# Substitutions in a minibinder against Salinibacter FlgN

The starting design is a 76-residue helical minibinder modelled against the FlgN protein of Salinibacter.

Target sequence: MTMSFKRLTPVTDKLVETLSEKADAFEKLESLFEQQLDALRNGETDALGPLATEAQDCTDTIDDLRQTYQRQARLLIRMLELEEDDPSLETLIEVLEQRAPSAEASTRLAEARAAVLERAESAQRTNDTLQFALEYAAGLNHELLAAVQQAAVDTDRRTYTADGTAESGGGEHSLVNTVG

Starting design: SEFEELVRLAEKAFPNDKEMQKILKEFFEKRLPYFTKEEIEKIKSQLRKKALIGSIKEQQKEYIKNYLNGDAKELS

A model of the two together, with the target as the first chain:
Amino acid sequence: MTMSFKRLTPVTDKLVETLSEKADAFEKLESLFEQQLDALRNGETDALGPLATEAQDCTDTIDDLRQTYQRQARLLIRMLELEEDDPSLETLIEVLEQRAPSAEASTRLAEARAAVLERAESAQRTNDTLQFALEYAAGLNHELLAAVQQAAVDTDRRTYTADGTAESGGGEHSLVNTVG
Amino acid sequence: SEFEELVRLAEKAFPNDKEMQKILKEFFEKRLPYFTKEEIEKIKSQLRKKALIGSIKEQQKEYIKNYLNGDAKELS
Repeated sequence: MTMSFKRLTPVTDKLVETLSEKADAFEKLESLFEQQLDALRNGETDALGPLATEAQDCTDTIDDLRQTYQRQARLLIRMLELEEDDPSLETLIEVLEQRAPSAEASTRLAEARAAVLERAESAQRTNDTLQFALEYAAGLNHELLAAVQQAAVDTDRRTYTADGTAESGGGEHSLVNTVG
Repeated sequence: SEFEELVRLAEKAFPNDKEMQKILKEFFEKRLPYFTKEEIEKIKSQLRKKALIGSIKEQQKEYIKNYLNGDAKELS
């Protein structure tokens, strides 16, 4: 079947553009993870909320770009008349290398693919570090325990002094023992 | 009310720990009338901080899951 490869250029151009935007979104996401990590390390808890909102927005952008990529890839699959329902991008690049009269489209797609994978892997590594730091911070209950314990001690001191009786050791459950 | 707010904050701070939620609820039930306003606000502040860190942790877990199940497989 003779096919006009000139008709593929607008589709492959749009795919390259979508992948480039996705790579940029992963780069921004990594920067937001790094900022969250820095805020956590510096005890700047008030900054975490806004940063997490920005990271969610960036994740939503990546999801939208994935859907756009899927539509564009399905069009390319139809134009190449592939029987495979959901070939990987690597497969699409290989088909273009084998069938297109020039390497321009396959080369640009391969470069864009590599950029997305590189940026996504870097964001993943930063997220792994952030996840470890968040788990450590989530497991430290000592500030909460101190606040509750101080309130309980102050209440017991007020009651103990007025009544003149000592509370038995090992009485009420201590939140320190329960939360810890 | 203060009690209802503290219970909601405890639920957000310990979303997967029903026993801790119950322990804190019972603790507040018994002790809240004896706490000063400053003590209550300090407890609220710590519960909010714990809830925020936990929610960010869950958000970041979902990113890992979506990347591993979606983008990495499609591009490979």

Nothing here has been assayed: the structures and all effects on binding are a model's predictions.

The binder's long third helix supplies most of the interface. Its early turns lie against target Leu144 and Val148, its middle against Leu134 and Ala138, and its later turns against Phe33, Phe26 and Leu117. The binder's second helix and the following loop cover the target from Val148 to Arg158.

Every substitution is in the binder. Each candidate is compared with the parent, the best design so far.

## p.Gln46Met and p.Lys61Asn

Do p.Gln46Met and p.Lys61Asn make the modelled association less stable?

Prediction: No, stability is about the same, and the parent stays. Binder Met46 rests against target Glu143 and Leu144, as glutamine does. Binder Asn61 hydrogen-bonds to target Gln131, which lysine only grazes, but the pair brings no clear benefit.

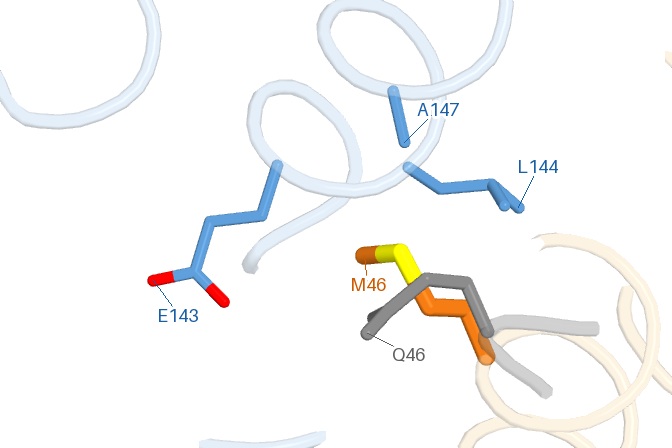
The p.Gln46Met site, with the old side chain gray, the new one orange, and target Glu143, Leu144 and Ala147 blue. Each close-up shows one of several predicted models, with close polar atoms joined by dashes; the text follows the consensus of the predictions, so the two can differ.

## p.Leu47Val

Is p.Leu47Val deleterious to predicted binding?

Prediction: Yes, deleterious. Binder Leu47 makes a hydrophobic contact with target Leu144. The shorter valine may not reach as well, but it cannot be placed reliably, so this explanation is tentative.

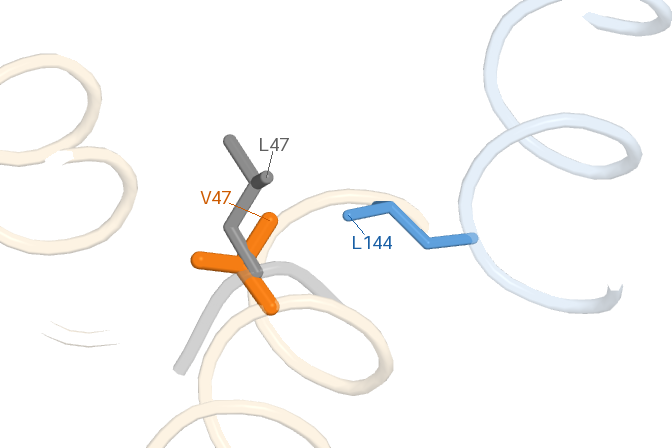
The p.Leu47Val site beside target Leu144.

## p.Tyr67Arg and p.Glu74Arg

Is predicted binding lower or higher after p.Tyr67Arg and p.Glu74Arg?

Prediction: Lower. Binder Tyr67 lies against target Phe26, Ala120 and Gln124, while binder Glu74 touches target Arg66 and hydrogen-bonds to Gln70. Losing the ring or bringing positive charge near target Arg66 could each hurt, but the placement of both new arginines is uncertain.

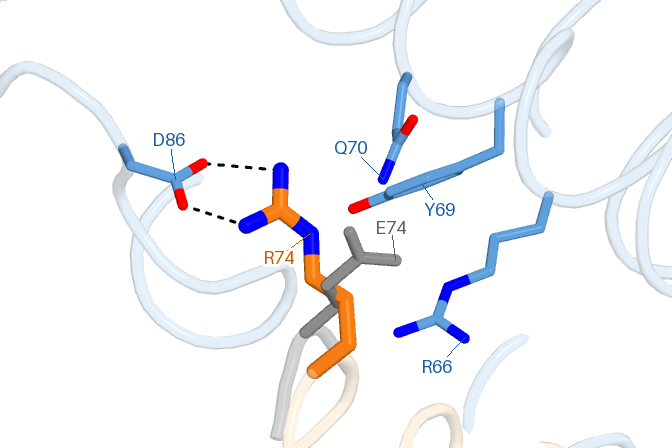
The p.Glu74Arg site with target Arg66, Tyr69 and Gln70.

## p.Phe35Met

A quick check on p.Phe35Met: gain, loss, or wash?

Prediction: A large gain, and this candidate becomes the parent. In the binder's loop, Phe35 presses against target Ala151, whereas methionine only brushes target Ala151, Thr155 and Arg158. Binder Arg31 also gains a hydrogen bond to target Thr155. A flexible chain may let its neighbours settle better than a rigid ring does, though the contacts hardly explain so large an effect.

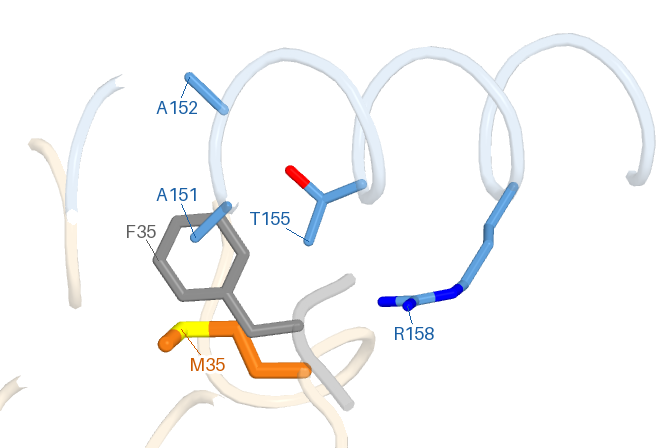
The p.Phe35Met site with target Ala151, Thr155 and Arg158.

## p.Arg31Tyr and p.Asp71Asn

Are p.Arg31Tyr and p.Asp71Asn expected to reinforce the interaction?

Prediction: No, it is likely left as is. Binder Tyr31 stays against target Ala152 and Thr155 but gives up arginine's hydrogen bonds and its salt bridge to Asp156. Binder Asn71 trades salt bridges with target Lys22 and Arg66 for a hydrogen bond to Lys22. These charge pairs seem replaceable, unless other shifts compensate.

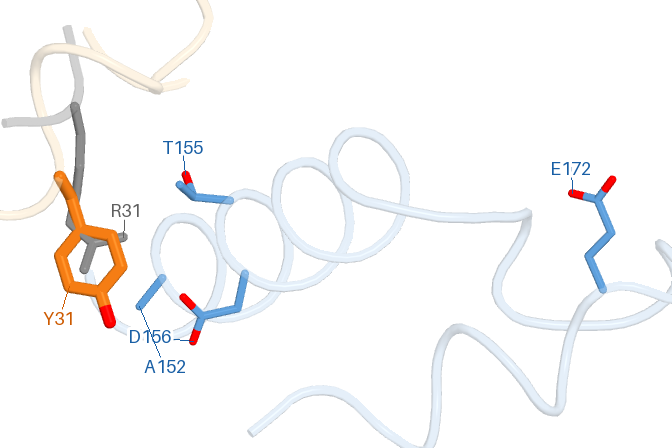
The p.Arg31Tyr site with target Ala152, Thr155 and Asp156.

## p.Phe27Ile and p.Glu74Leu

Do p.Phe27Ile and p.Glu74Leu make the modelled complex less stable?

Prediction: Yes, less stable. Binder Ile27 still touches target Val148 but loses the ring's reach to Ala151 and Ala152. Binder Leu74 keeps glutamate's packing without its hydrogen bond to target Gln70. The bond from binder Arg31 to target Thr155 also goes. Either substitution could be responsible.

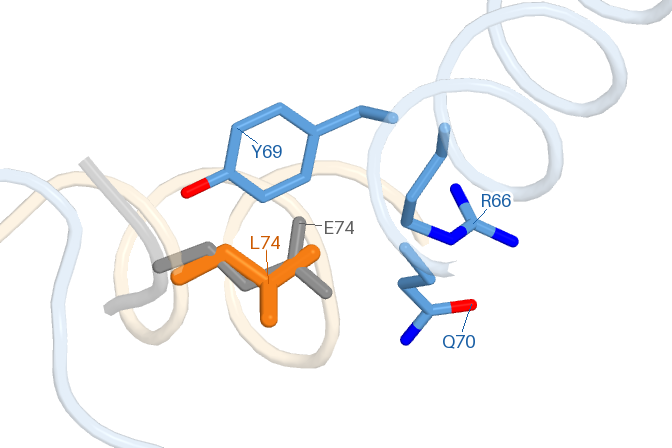
The p.Glu74Leu site with target Arg66, Tyr69 and Gln70.

## p.Lys57Leu and p.Tyr63Phe

Are p.Lys57Leu and p.Tyr63Phe deleterious to computed binding?

Prediction: No, they are advantageous, and both are carried forward. Binder Leu57 loses lysine's salt bridge to target Glu135 but lies along Gln131, Leu134 and Glu135. Binder Phe63 leaves target Asn127 and remains among Phe26, Leu29 and Phe33, a nonpolar patch that plausibly suits a ring without a hydroxyl. The pair succeeds even though binder Gln59 loses its hydrogen bonds, and the credit cannot be divided.

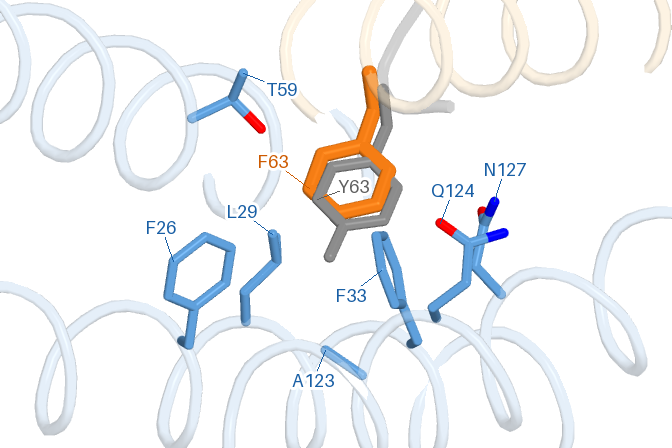
The p.Tyr63Phe site with target Phe26, Leu29, Phe33 and Asn127.

## p.Arg31Val

Is predicted binding lower or higher after p.Arg31Val?

Prediction: Lower. Valine touches target Thr155 and Leu175, but arginine's hydrogen bonds, its salt bridge to target Asp156 and its contact with Ala152 disappear. The earlier tyrosine candidate tolerates those polar losses, so reaching target Ala152 may matter more than charge.

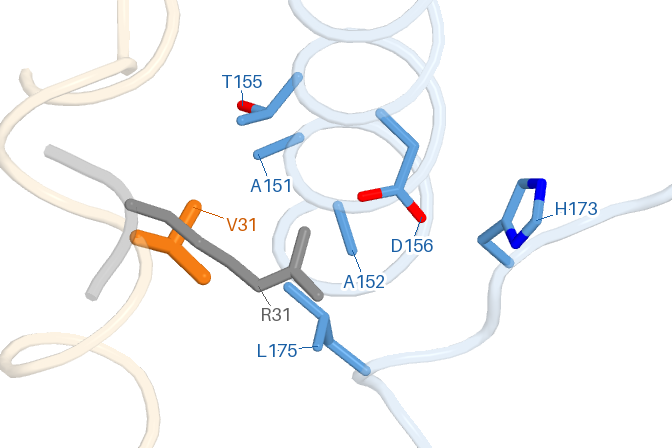
The p.Arg31Val site with target Ala152, Thr155, Asp156 and Leu175.

## p.Leu75Phe

Is p.Leu75Phe a gain, a loss, or a wash?

Prediction: A loss. The ring keeps leucine's contacts with target Leu89, Val116 and Leu117 and adds Leu19 and Tyr69. However, binder Tyr67 comes away from target Phe26, suggesting that the extra bulk disturbs packing nearby.

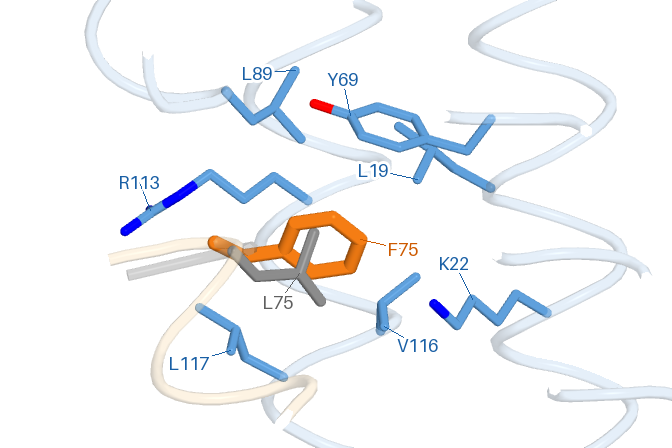
The p.Leu75Phe site with target Leu19, Tyr69, Leu89, Val116 and Leu117.

## p.Met35Trp

Is p.Met35Trp likely to reinforce the modelled interaction?

Prediction: No, it likely undermines it. Tryptophan leans on target Val148 and Ala151, whereas the parent's methionine rests on target Thr155. Hydrogen bonds vanish from binder Arg31 to target Thr155 and from binder Lys50 to target Asn141. Both aromatics tried here trail methionine, which points to limited room.

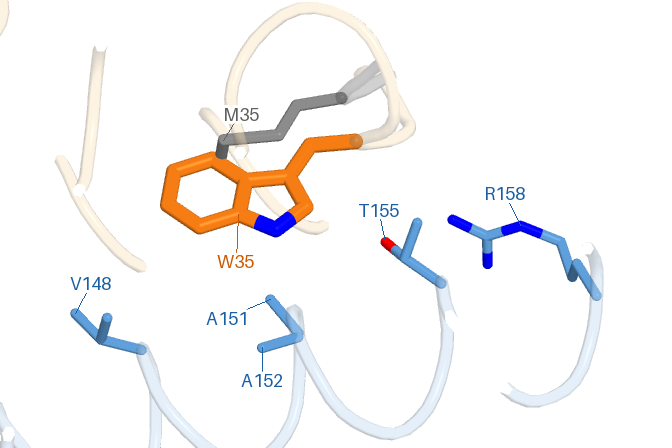
The p.Met35Trp site with target Val148, Ala151 and Thr155.

## p.Leu57Val

Does p.Leu57Val make the computed association less stable?

Prediction: Yes, it becomes less stable. Valine retains target Leu134 and Glu135 but no longer meets Gln131, so leucine's longer reach appears useful. Binder Gln59 regains hydrogen bonds to target Ala52 and Gln56 without rescuing the candidate.

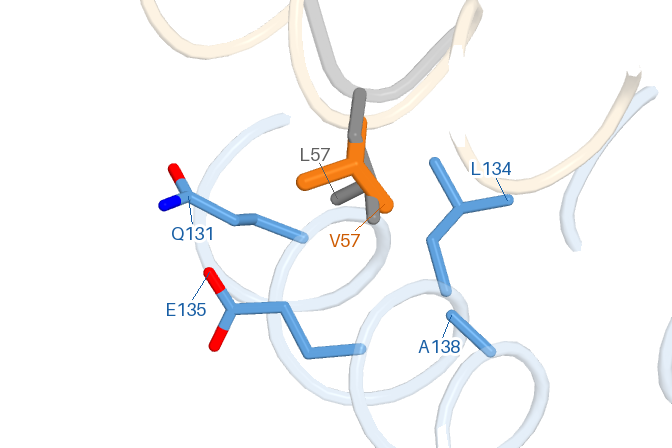
The p.Leu57Val site with target Gln131, Leu134 and Glu135.

## p.Phe14Tyr and p.Ile53Val

Are p.Phe14Tyr and p.Ile53Val deleterious to predicted binding?

Prediction: Yes, severely. Binder Tyr14 adds a hydrogen bond to target Asn141 while binder Lys50 loses its own, so the hydroxyl may compete for that partner. Binder Val53 keeps target Leu134 and Ala138, with a smaller side chain. These modest changes do not reveal why the loss is so large, or which substitution dominates.

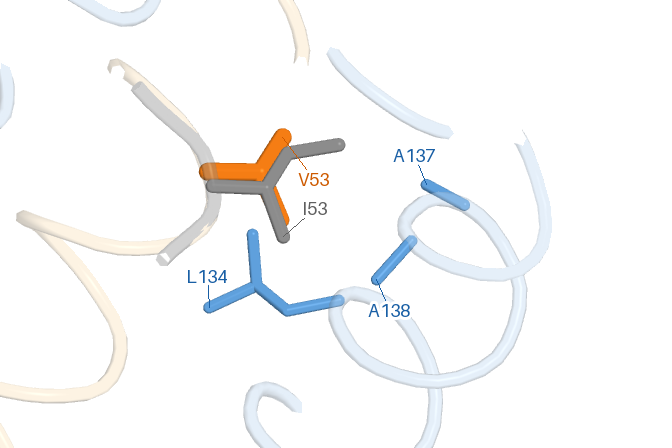
The p.Ile53Val site with target Leu134, Ala137 and Ala138.

## p.Gln60Tyr and p.Ile64Ser

Is modelled binding lower or higher after p.Gln60Tyr and p.Ile64Ser?

Prediction: Higher, and this candidate becomes the parent. Binder Gln60 touches target Phe33 and Asn127. Tyrosine spreads across target Phe33, Gln36, Ala55, Leu130 and Leu134, hydrogen-bonding to Gln36 and, through its backbone, to Gln131. Binder Ser64 hydrogen-bonds to target Gln124 and Gln131, which isoleucine scarcely meets. A ring seems to suit the largely hydrophobic site and a small hydroxyl the polar one, though neither substitution is tested alone.

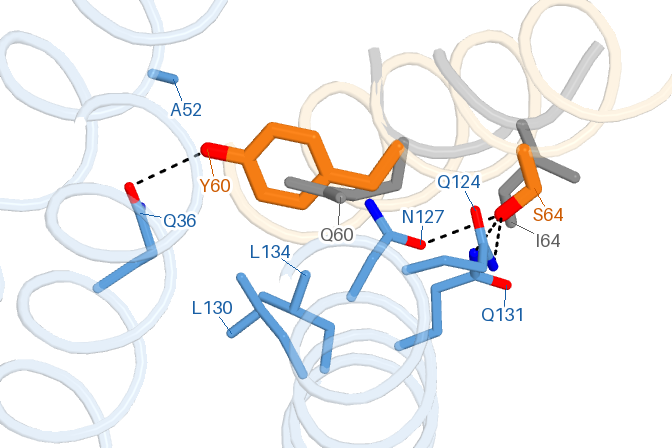
The p.Gln60Tyr and p.Ile64Ser sites with target Gln36, Gln124, Leu130, Gln131 and Leu134.

## p.Leu32Met and p.Ser64Leu

A quick check on p.Leu32Met with p.Ser64Leu: gain, loss, or wash?

Prediction: Loss. Binder Leu64 touches target Gln124 but cannot make serine's hydrogen bonds to Gln124 and Gln131. That is the likelier cause, since binder position 32 has no lasting contact with the target in either form.

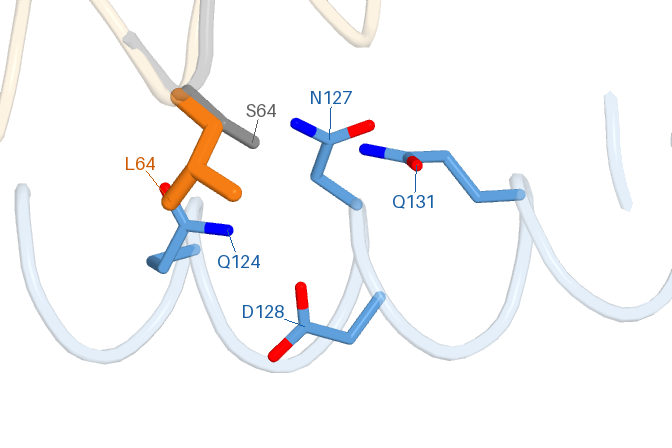
The p.Ser64Leu site with target Gln124, Asn127 and Gln131.

## p.Gln46His

Is p.Gln46His expected to reinforce the interaction?

Prediction: No, it is likely unchanged. Histidine keeps glutamine's packing against target Glu143 and Leu144 but drops the hydrogen bond this parent makes to Glu143. Together with the methionine candidate, this suggests a tolerant position.

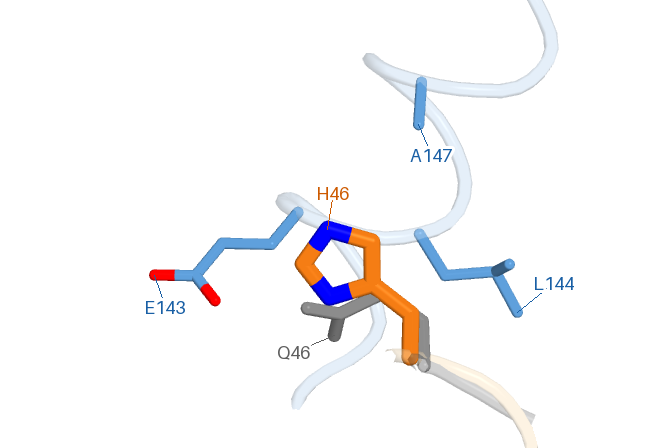
The p.Gln46His site with target Glu143, Leu144 and Ala147.

## p.Lys30Met and p.Leu52Ser

Do p.Lys30Met and p.Leu52Ser destabilize the modelled association?

Prediction: Yes, it is less stable. Binder Leu52 covers target Gly49 and binder Lys30 skims target Gly170, and neither replacement holds a contact. Glycine leaves a helix surface open for a larger side chain to cover, so losing leucine is the more plausible cause.

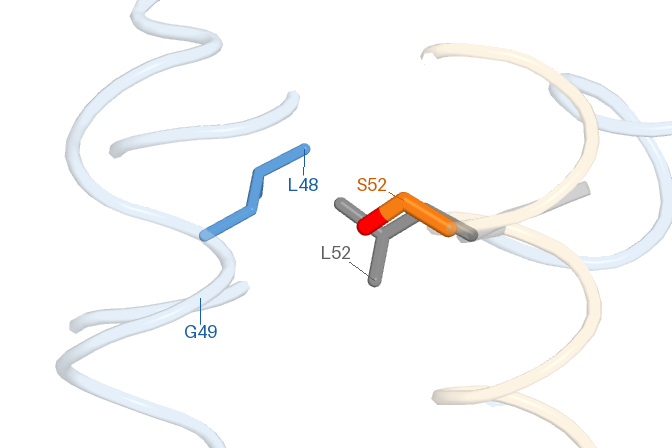
The p.Leu52Ser site with target Leu48 and Gly49.

## p.Ile53Val and p.Leu57Thr

Are p.Ile53Val and p.Leu57Thr deleterious to computed binding?

Prediction: Yes, deleterious. Binder Val53 loses target Ala137, and binder Thr57 loses target Gln131 and Leu134, keeping only Glu135. The shorter side chains probably leave this stretch underpacked, in line with the result for p.Leu57Val.

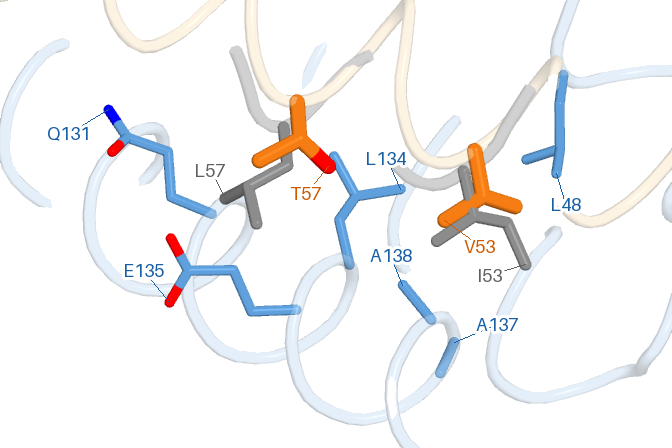
The p.Ile53Val and p.Leu57Thr sites with target Gln131, Leu134, Glu135 and Ala137.

## p.Tyr34Phe and p.Thr36Ser

Is predicted binding lower or higher after p.Tyr34Phe and p.Thr36Ser?

Prediction: Neither; it is essentially the same, and the parent stays. Binder Phe34 preserves the contact with target Thr155 and the backbone hydrogen bond to Arg158, so tyrosine's hydroxyl appears dispensable. Binder Ser36, like threonine, only grazes target Arg158.

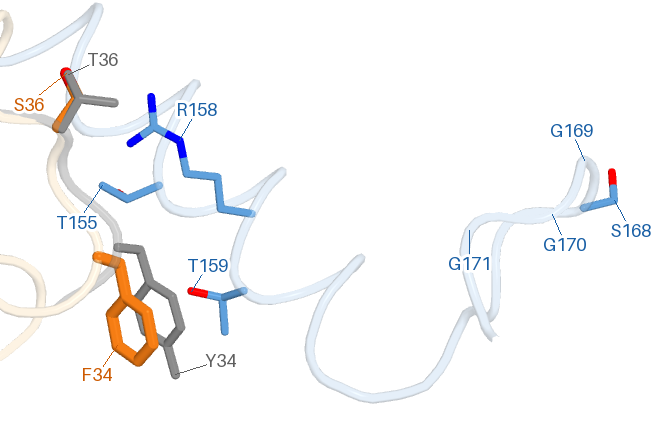
The p.Tyr34Phe and p.Thr36Ser sites with target Thr155, Arg158 and Thr159.

## The final design and what FlgN wants

The best design carries p.Phe35Met, p.Lys57Leu, p.Gln60Tyr, p.Tyr63Phe and p.Ile64Ser. It is predicted to bind far better than the start, and its interface is modelled with confidence.

Final sequence: SEFEELVRLAEKAFPNDKEMQKILKEFFEKRLPYMTKEEIEKIKSQLRKKALIGSILEQYKEFSKNYLNGDAKELS

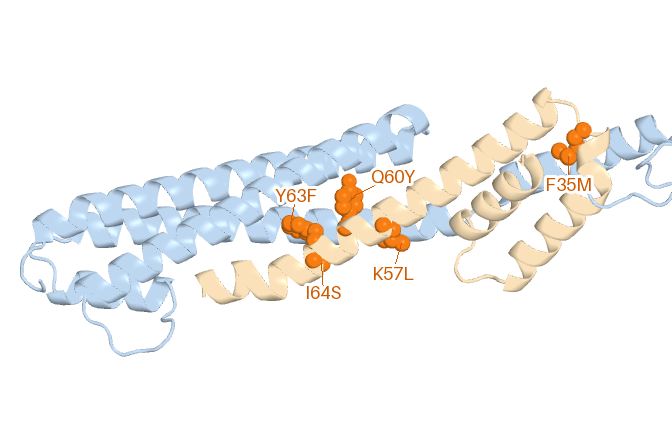
The final complex, with the target pale blue, the binder pale orange, and side chains that differ from the start as orange spheres.

Along the binder's third helix, the predictions favor hydrophobic side chains with enough reach: Leu47 against target Leu144, Leu52 over target Gly49, and Ile53 and Leu57 around target Leu134. They favor aromatic rings at binder positions 60, 63 and 67, facing the target surface around Phe26 and Phe33. Polar groups are favored where partners await them, with binder Ser64 between target Gln124 and Gln131, and binder Glu74 beside target Gln70. Many of these preferences rest on paired substitutions.

The clearest single preference is for flexible methionine over an aromatic at binder position 35. Nearby, the predictions favor keeping binder Phe27 and a side chain at 31 long enough to meet target Ala152. Binder positions 34, 36 and 46 tolerate the replacements tried.

The predictions argue against valine at binder positions 31, 47 and 57, against phenylalanine at 75, and especially against combining p.Phe14Tyr with p.Ile53Val. They appear to favor side chains that fit without disturbing their neighbours over those that simply add contacts.